Target, a DUF6894 family protein from Aureimonas sp. SK2: MPRFFFHLFDGSEVVSDPEGMELAGLCEAKTEARADCRGFAVEELRSGRPFPIWSAVEICDGDGRVVHREWCRSLIPMTPIDHLRDPVAAEDAQRQAARGSRPGAGS

Starting nanobody, numbered sequentially along the chain: QVKLQQSGGGLVQPGGSLRLSCAASESISSFRAVGWYRQAPGNQRELVATISSTGSITYADSVKGRFTISRDNAKNTVYLQMNNLEPGDTAVYYCNLRRFRGAYGGIDYWGQGTQVTVSS

The two are predicted to dock like this:
Amino acid sequence: MPRFFFHLFDGSEVVSDPEGMELAGLCEAKTEARADCRGFAVEELRSGRPFPIWSAVEICDGDGRVVHREWCRSLIPMTPIDHLRDPVAAEDAQRQAARGSRPGAGS
Amino acid sequence: QVKLQQSGGGLVQPGGSLRLSCAASESISSFRAVGWYRQAPGNQRELVATISSTGSITYADSVKGRFTISRDNAKNTVYLQMNNLEPGDTAVYYCNLRRFRGAYGGIDYWGQGTQVTVSS
Repeated sequence: MPRFFFHLFDGSEVVSDPEGMELAGLCEAKTEARADCRGFAVEELRSGRPFPIWSAVEICDGDGRVVHREWCRSLIPMTPIDHLRDPVAAEDAQRQAARGSRPGAGS
Repeated sequence: QVKLQQSGGGLVQPGGSLRLSCAASESISSFRAVGWYRQAPGNQRELVATISSTGSITYADSVKGRFTISRDNAKNTVYLQMNNLEPGDTAVYYCNLRRFRGAYGGIDYWGQGTQVTVSS
């Protein structure tokens, strides 16, 4: 079975996974990465820290290639509420040069 | 603060079986991995088996087919069934709970250790 490695990016540090895990494929690896995000988020909240919105687990294959990134914020079901909280940012999209494009949503 | 209480182990003849247990003071389902490591005299501590929060299992090649890791989340206990034991399995066995896979930035909790001796 292929081996996948799960590296945590916690906003300021990288926690490398030197052991990895043998899994049937990327689908199973995504399931593990989502569980890692949940476990990390729970520990942050238990410690009195904010939800780690800017943290992610990167999945690497045995060749060191990044094959997926699982953002911790993907644990939060997104709703249309976001458009109600910052209408000025939506209008200011005419100044796109001041902001880059958003990355695609992870799955 | 998580506390781990190991039980099981002892002296057994080659070909025999033992079952190790490790009970945690809090839910093991919240850890990224639970598992077993061993250290023989003069050697570094080595992985034996782990089970992830999703149920994915990894064994060291030297124990595949002979050892079985399992857990009971209701009892917060992880088990290691060791069959067909060999003298090379002689070591102190430690249970481990890990918040994140790997050593960097993770929080590891270790049991007190249980001696397993396989002698003819």

Every structure and every effect on binding described here came from computation, and none was measured.

## Mutant 1: Phe100Leu

The starting nanobody was the first template, the design against which a mutant was judged. Its CDR3 residue Phe100, which rested against target Leu8 and Asp36, became leucine. Adding Phe100Leu was predicted to make binding much tighter.

The nanobody shifted, and Leu100 settled against Gly39, Phe40 and Glu43 on the target helix. Binder Arg101 gained a salt bridge to target Asp17, while binder Tyr37 and Arg98 let go of target Glu19. Glycine leaves a shallow hollow on a helix, which leucine may have fitted better than a rigid ring. This mutant became the template.

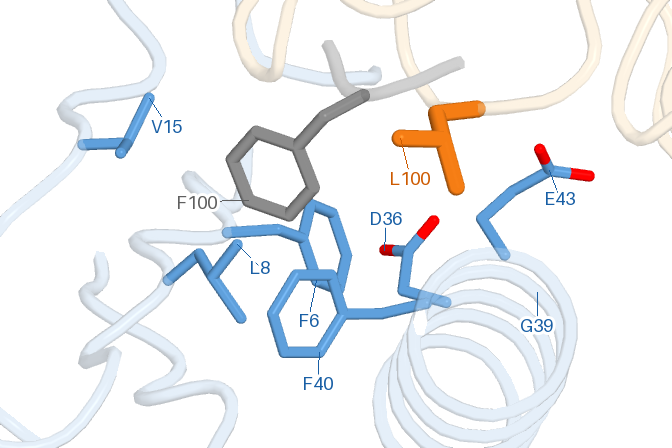
Phe100Leu near target Leu8, Asp36, Gly39, Phe40 and Glu43, with the old side chain gray, the new one orange and target residues blue. Here and below, any dashes link polar atoms that lie close in one sampled model; the description keeps to bonds found in a majority of the models.

## Mutant 2: Arg32Asn and Tyr104Leu

In CDR1, Arg32 formed salt bridges with target Glu32 and Asp36, hydrogen-bonded to the Glu32 backbone and touched Ala35. In CDR3, Tyr104 lay against target Phe6, Leu8 and Asp36 and hydrogen-bonded to the Phe6 backbone. With Arg32Asn and Tyr104Leu, modelled binding weakened sharply.

The mutant could not be placed reliably on the target. Asparagine lacks arginine's charge and reach, and leucine lacks tyrosine's ring and hydroxyl, so either loss could have been responsible.

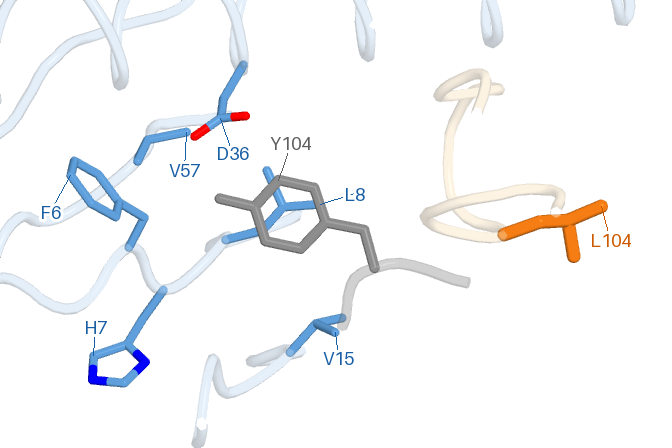
Tyr104Leu, laid onto the template's pose, near target Phe6, Leu8 and Asp36.

## Mutant 3: Thr54Val and Thr58Ser

Both substitutions were in CDR2, where Thr54 contacted target Thr31 and Glu32, hydrogen-bonding to the latter, and Thr58 only grazed target Met21. This mutant's predicted affinity rose above the template's.

Val54 kept the same neighbors without the hydrogen bond, and Ser58 remained marginal. Binder Arg101 traded its salt bridge with target Asp17 for one with Glu32, and binder Arg32 gained contact with Asp36. Removing the Thr54 hydroxyl may have freed the glutamate for Arg101, although neither substitution was tested alone. Both were carried forward.

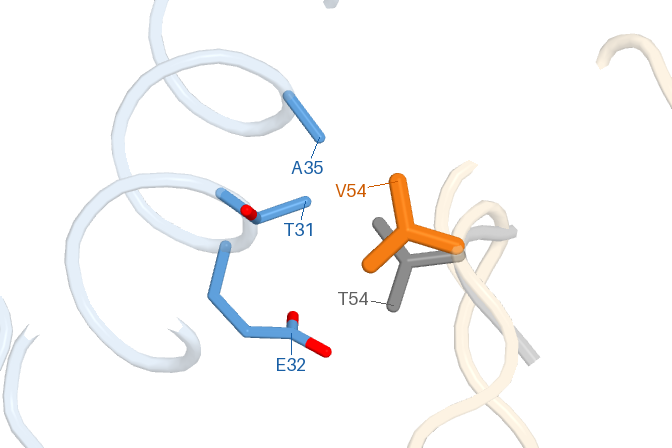
Thr54Val beside target Thr31, Glu32 and Ala35.

## Mutant 4: Arg32Gln

Glutamine replaced binder Arg32, which paired with target Glu32 and Asp36 and lay along Ala35 and Asp36. The computed result was far weaker binding.

No dependable binding geometry emerged. Glutamine can donate hydrogen bonds, but it is shorter and neutral. As the sole change, it suggested that this acidic stretch of helix needed arginine's charge, its reach, or both.

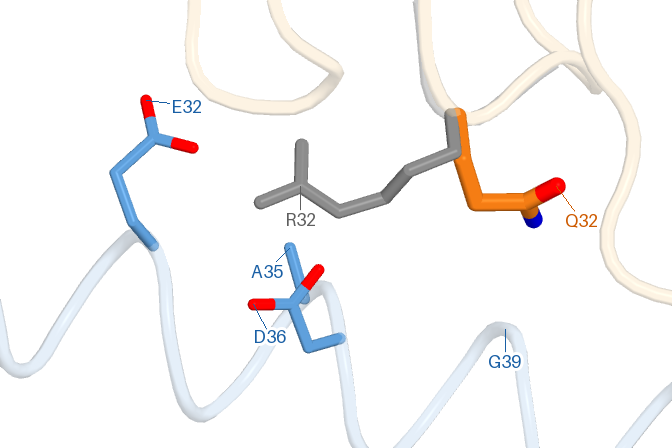
Arg32Gln, laid onto the template's pose, facing target Glu32, Ala35 and Asp36.

## Mutant 5: Leu100Phe and Ala103Leu

Two CDR3 residues grew: Leu100, which sat against target Gly39, Phe40 and Glu43, and Ala103, which touched target Asp17. Adding Leu100Phe and Ala103Leu was expected to make binding much weaker.

In a shifted pose, Phe100 met target Asp36 and Gly39, and Leu103 moved to Asp10, Phe40 and Glu44. Binder Tyr104 lost its hold on target Phe6 and Leu8. The added bulk probably rearranged the loop, and the result agreed with the earlier preference for leucine at 100.

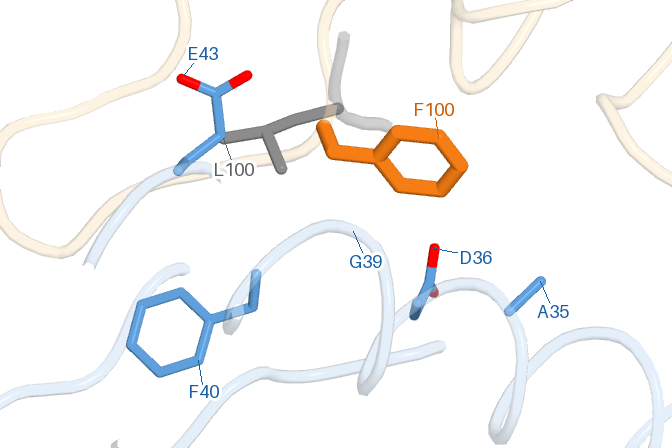
Leu100Phe near target Asp36, Gly39, Phe40 and Glu43.

## Mutant 6: Ser56Pro and Leu100Phe

Proline replaced CDR2 Ser56, a hydrogen-bond donor to target Glu32, and phenylalanine replaced Leu100 at target Gly39, Phe40 and Glu43. With this pair, predicted binding fell steeply.

Pro56, unable to donate a hydrogen bond, leaned on target Leu23, while Phe100 contacted Leu8, Asp36 and Phe40. Binder Tyr37 and Arg98 regained target Glu19, much as in the starting design. That evidently did not offset the lost serine, the restored ring, or both.

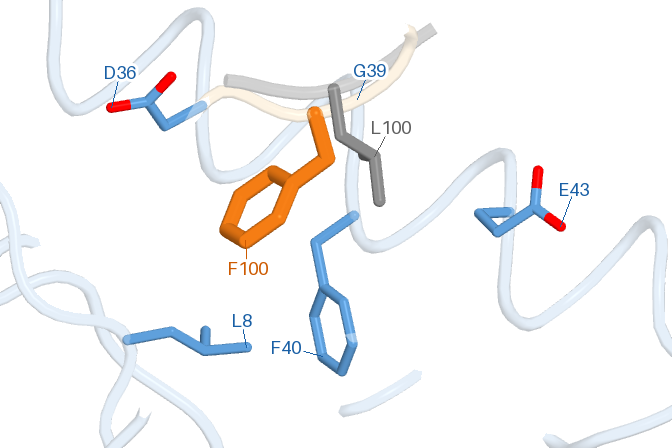
Leu100Phe among target Leu8, Asp36, Gly39, Phe40 and Glu43.

## Mutant 7: Tyr104Asp

Aspartate replaced binder Tyr104, which covered target Phe6, Leu8 and Asp36 and bonded to the Phe6 backbone. The mutant's modelled affinity sank far below the template's.

Asp104 merely brushed target Val15. Binder Ala103 lost target Asp17, and although binder Tyr37 picked up Glu19, binder Asp61 came near the like-charged Glu22. A short, negative side chain was probably a poor match for a hydrophobic patch bordered by acids.

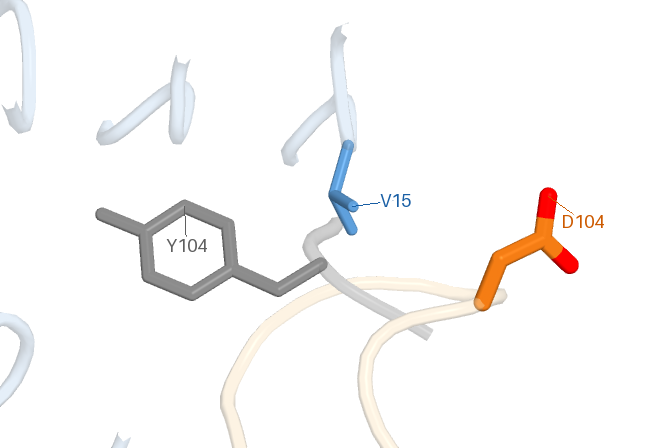
Tyr104Asp near target Val15, with the old binder laid onto the new pose.

## Mutant 8: Ser56Asn and Ala103Val

Binder Ser56, hydrogen-bonded to target Glu32, and binder Ala103, touching target Asp17, were each modestly enlarged. The computation gave weaker binding.

Asn56 kept the bond and added contact with target Leu23 and Glu32, while Val103 stayed against Asp17. These contacts did not explain the decline, though they showed that preserving the hydrogen bond was no guarantee.

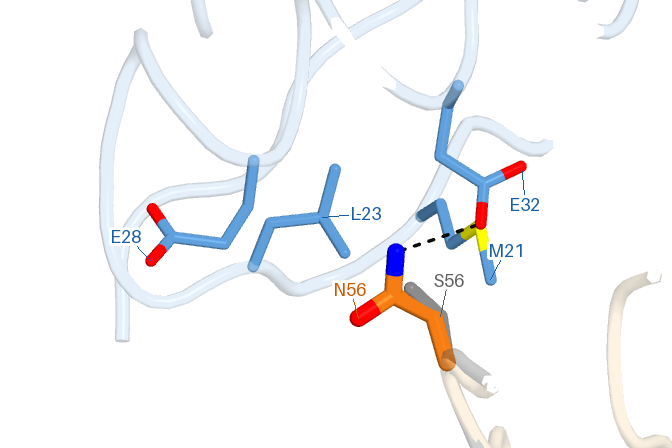
Ser56Asn near target Met21, Leu23 and Glu32.

## Mutant 9: Ser56Leu and Ser58Arg

Two CDR2 serines changed: Ser56, which bonded to target Glu32, and Ser58, which lightly touched target Met21. Adding Ser56Leu and Ser58Arg was predicted to weaken binding greatly.

The model found no convincing arrangement for the complex. Leucine could not supply the hydrogen bond, and two larger side chains may have crowded this edge of the interface, but their effects could not be separated.

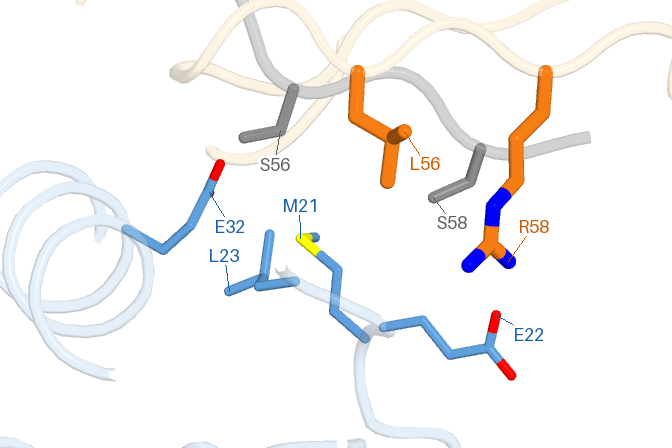
Ser56Leu and Ser58Arg near target Met21, Glu22, Leu23 and Glu32.

## Mutant 10: Arg32Ile and Val54Lys

Isoleucine replaced binder Arg32, the partner of target Glu32 and Asp36, and lysine replaced binder Val54, which rested on target Thr31 and Glu32. With both, computed binding dropped heavily.

The nanobody docked differently, with Ile32 against target Phe40 and Glu43 and Lys54 in a salt bridge with Asp10. Moving the positive charge from CDR1 to CDR2 apparently could not preserve the grip on the helix.

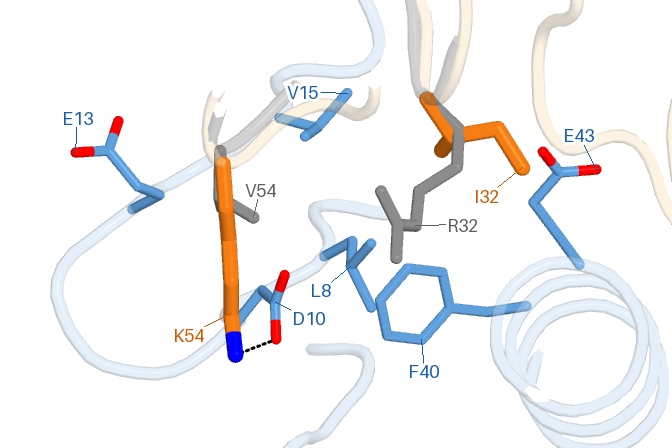
Arg32Ile and Val54Lys near target Asp10, Phe40 and Glu43, with the old binder laid onto the new pose.

## Mutant 11: Ser56Lys

Lysine alone replaced binder Ser56 and its hydrogen bond to target Glu32. The mutant's expected affinity fell far below the template's.

Lys56 formed no salt bridge with that glutamate and only skimmed target Met1 and Glu22. The pose shifted, bringing binder Glu26 to target Arg46 but costing binder Arg32 its backbone hydrogen bond, Leu100 its contact with Glu43, and Arg101 its packing against Asp36. Despite its complementary charge, lysine was probably too long for the site.

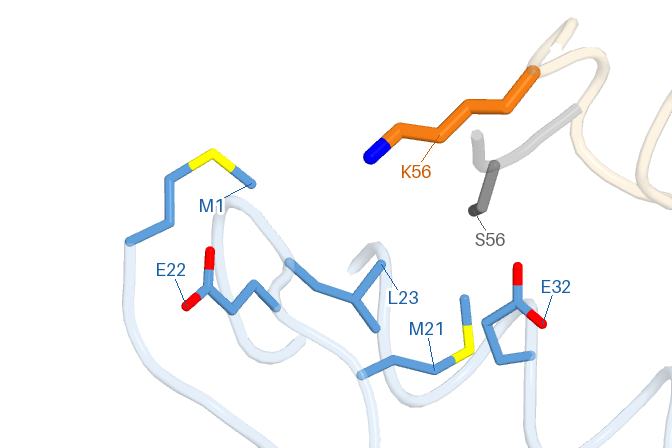
Ser56Lys near target Met1, Glu22 and Glu32.

## Mutant 12: Arg32Trp and Ala103Arg

Tryptophan replaced binder Arg32, which engaged target Glu32, Ala35 and Asp36, and arginine replaced binder Ala103 beside target Asp17. The calculation indicated much weaker binding.

The mutant's placement was too uncertain to read contacts from. An arginine near Asp17 could in principle form a salt bridge, but it did not rescue a design missing the one in CDR1.

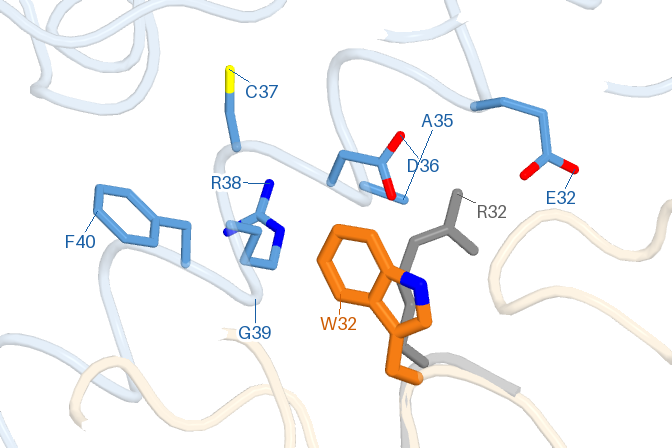
Arg32Trp, laid onto the template's pose, near target Glu32, Ala35 and Asp36.

## Mutant 13: Arg32Trp and Ser56Thr

Binder Arg32, salt-bridged to target Glu32 and Asp36, again became tryptophan, while binder Ser56, bonded to Glu32, became threonine. Adding these substitutions was expected to make binding far weaker.

Trp32 hydrogen-bonded to target Asp36, and Thr56 kept the bond to Glu32. Binder Arg99 gained a salt bridge to target Glu43, but Leu100 lost Phe40, Arg101 its packing against Asp36, and Tyr104 its packing against Phe6. A neutral ring probably could not stand in for the arginine, though threonine may have shared the blame.

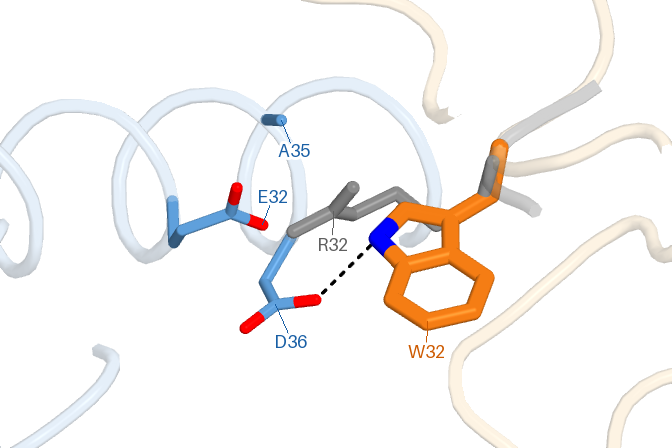
Arg32Trp against target Glu32, Ala35 and Asp36.

## Mutant 14: Arg32Leu and Arg99Phe

Two binder arginines became hydrophobic. Arg32 paired with target Glu32 and Asp36, whereas Arg99 in CDR3 touched target Glu43 and lay near the like-charged Arg46. With Arg32Leu and Arg99Phe, predicted binding weakened severely.

No trustworthy complex resulted. Any relief of repulsion from target Arg46 was presumably outweighed by the loss of positive charge facing the acidic helix.

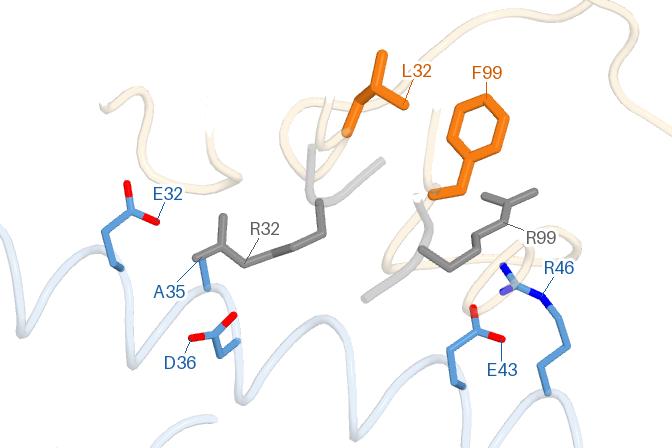
Arg32Leu and Arg99Phe, laid onto the template's pose, near target Glu32, Asp36, Glu43 and Arg46.

## Mutant 15: Ala33Leu and Gly102Trp

Ala33 in CDR1 and Gly102 in CDR3, neither in steady contact with the target, were both enlarged. The mutant's computed affinity climbed above the template's.

Leu33 only grazed target Met21. Trp102 hydrogen-bonded to the target's Phe6 backbone and nestled among Leu8, Val15, Asp17, Asp36 and Val57, taking over the site from Tyr104, which moved to Asp10, Val15 and Phe40. In the shifted pose, binder Tyr37 gained target Glu19, and binder Arg99 drew back from Glu43 and Arg46. The indole, a broad nonpolar surface with a hydrogen-bond donor, was the likelier contributor, but it was not tested alone. This mutant became the template.

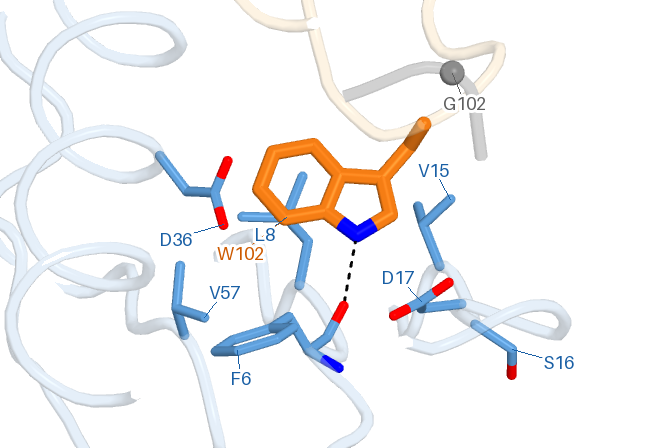
Gly102Trp among target Phe6, Leu8, Val15, Asp17, Asp36 and Val57.

## Mutant 16: Leu100Arg and Trp102Ala

Arginine replaced binder Leu100 at target Gly39, Phe40 and Glu43, and alanine replaced binder Trp102 in the pocket by target Phe6, Leu8 and Val57. The computed outcome was weaker binding.

Arg100 kept Phe40 and Glu43 and paired with target Glu44, but also approached the like-charged Arg49. Ala102 scarcely reached target Glu19, with which binder Arg98 lost its salt bridge. Binder Tyr104 returned to target Phe6 and Asp36, which may have cushioned the loss and suggested that this site favored an aromatic occupant.

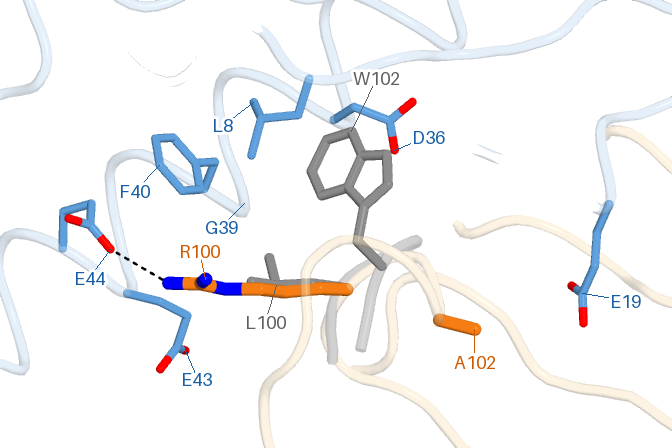
Trp102Ala and Leu100Arg near target Leu8, Glu19, Phe40, Glu43 and Glu44.

## Mutant 17: Ser58Trp

In this template, binder Ser58 lay against target Met21 and hydrogen-bonded to the Glu22 backbone. Replacing it with tryptophan was predicted to weaken binding.

Trp58 touched target Glu22 but kept neither of the serine's interactions. Binder Tyr37 lost its packing against target Glu19, while binder Arg32 gained some against Asp36. The large ring probably fitted this loop too poorly to repay what was lost.

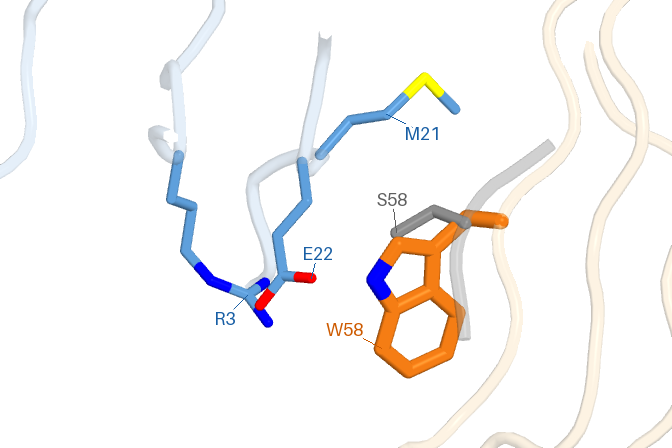
Ser58Trp near target Arg3, Met21 and Glu22.

## Mutant 18: Ser58Leu and Arg99Gln

Leucine replaced binder Ser58, which engaged target Met21 and the Glu22 backbone, and glutamine replaced binder Arg99, by now only faintly in contact with target Glu43. With both substitutions, modelled binding held about steady.

Leu58 spread across target Arg3, Glu19, Met21 and Glu22, and Gln99 remained peripheral. Broader packing may have balanced the lost hydrogen bond, and the charge at 99 seemed dispensable, unless the two effects cancelled. The template was kept.

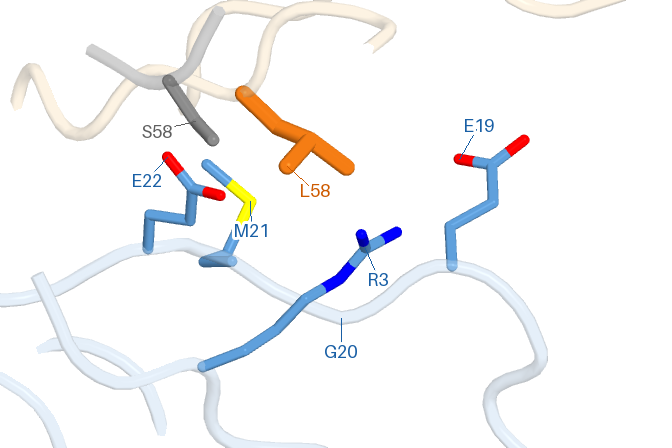
Ser58Leu among target Arg3, Glu19, Met21 and Glu22.

## Mutant 19: Arg32Lys and Trp102Gly

Lysine replaced binder Arg32, which held target Glu32 and Asp36, and glycine replaced binder Trp102, which filled the pocket by target Phe6 and Leu8. The mutant's predicted affinity ended far below the template's.

The pose shifted. Lys32 kept a salt bridge to target Asp36 but none to Glu32, and the Gly102 backbone bonded to target Glu44. Binder Ser56, Ser58 and Arg101 also lost contacts. Lysine lacks the forked guanidinium that can span two acids, but removing the tryptophan may have mattered as much.

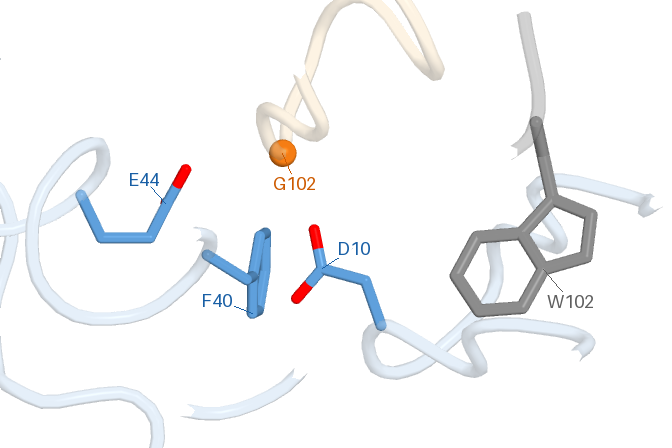
Trp102Gly near target Asp10, Phe40 and Glu44, with the old binder laid onto the new pose.

## What the predictions favored

The best design was mutant 15, which carried Ala33Leu, Thr54Val, Thr58Ser, Phe100Leu and Gly102Trp. Its interface was modelled with confidence, and it was predicted to bind far more tightly than the starting nanobody.

Final sequence: QVKLQQSGGGLVQPGGSLRLSCAASESISSFRLVGWYRQAPGNQRELVATISSVGSISYADSVKGRFTISRDNAKNTVYLQMNNLEPGDTAVYYCNLRRLRWAYGGIDYWGQGTQVTVSS

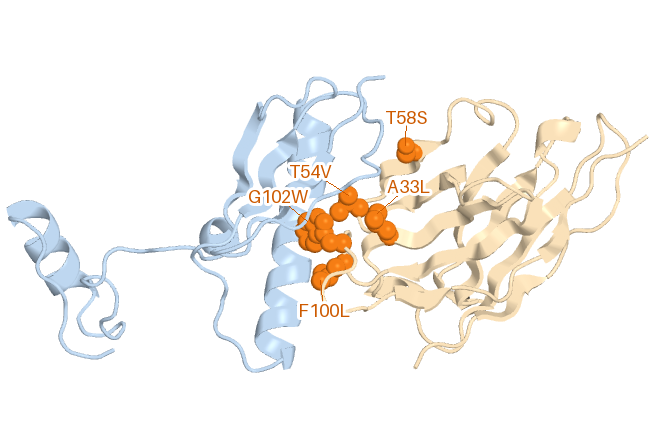
The whole final complex, with the target pale blue, the binder pale orange and side chains that differ from the start as orange spheres.

The predictions favored a binder that met the target's acidic helix with arginine. Binder Arg32 and Arg101 both paired with target Glu32 and Asp36, and every mutant lacking Arg32 fared far worse. Arg101 was never varied, nor were Tyr37 and Arg98, which held target Glu19.

Beside those charges, the models favored leucine over phenylalanine at binder position 100, against target Gly39 and Phe40. They also favored an aromatic hydrogen-bond donor in the site by target Phe6 and Leu8, supplied first by Tyr104 and finally by Trp102. In CDR2, they favored a small serine at 56 to bond with target Glu32, accommodated valine at 54, and accepted serine or, apparently, leucine at 58.

The changes to avoid, by these predictions, were replacing binder Arg32, enlarging Ser56, putting tryptophan at 58 and putting an acid at 104. Enlarging Ala103 never helped either, although it was always tried alongside another substitution.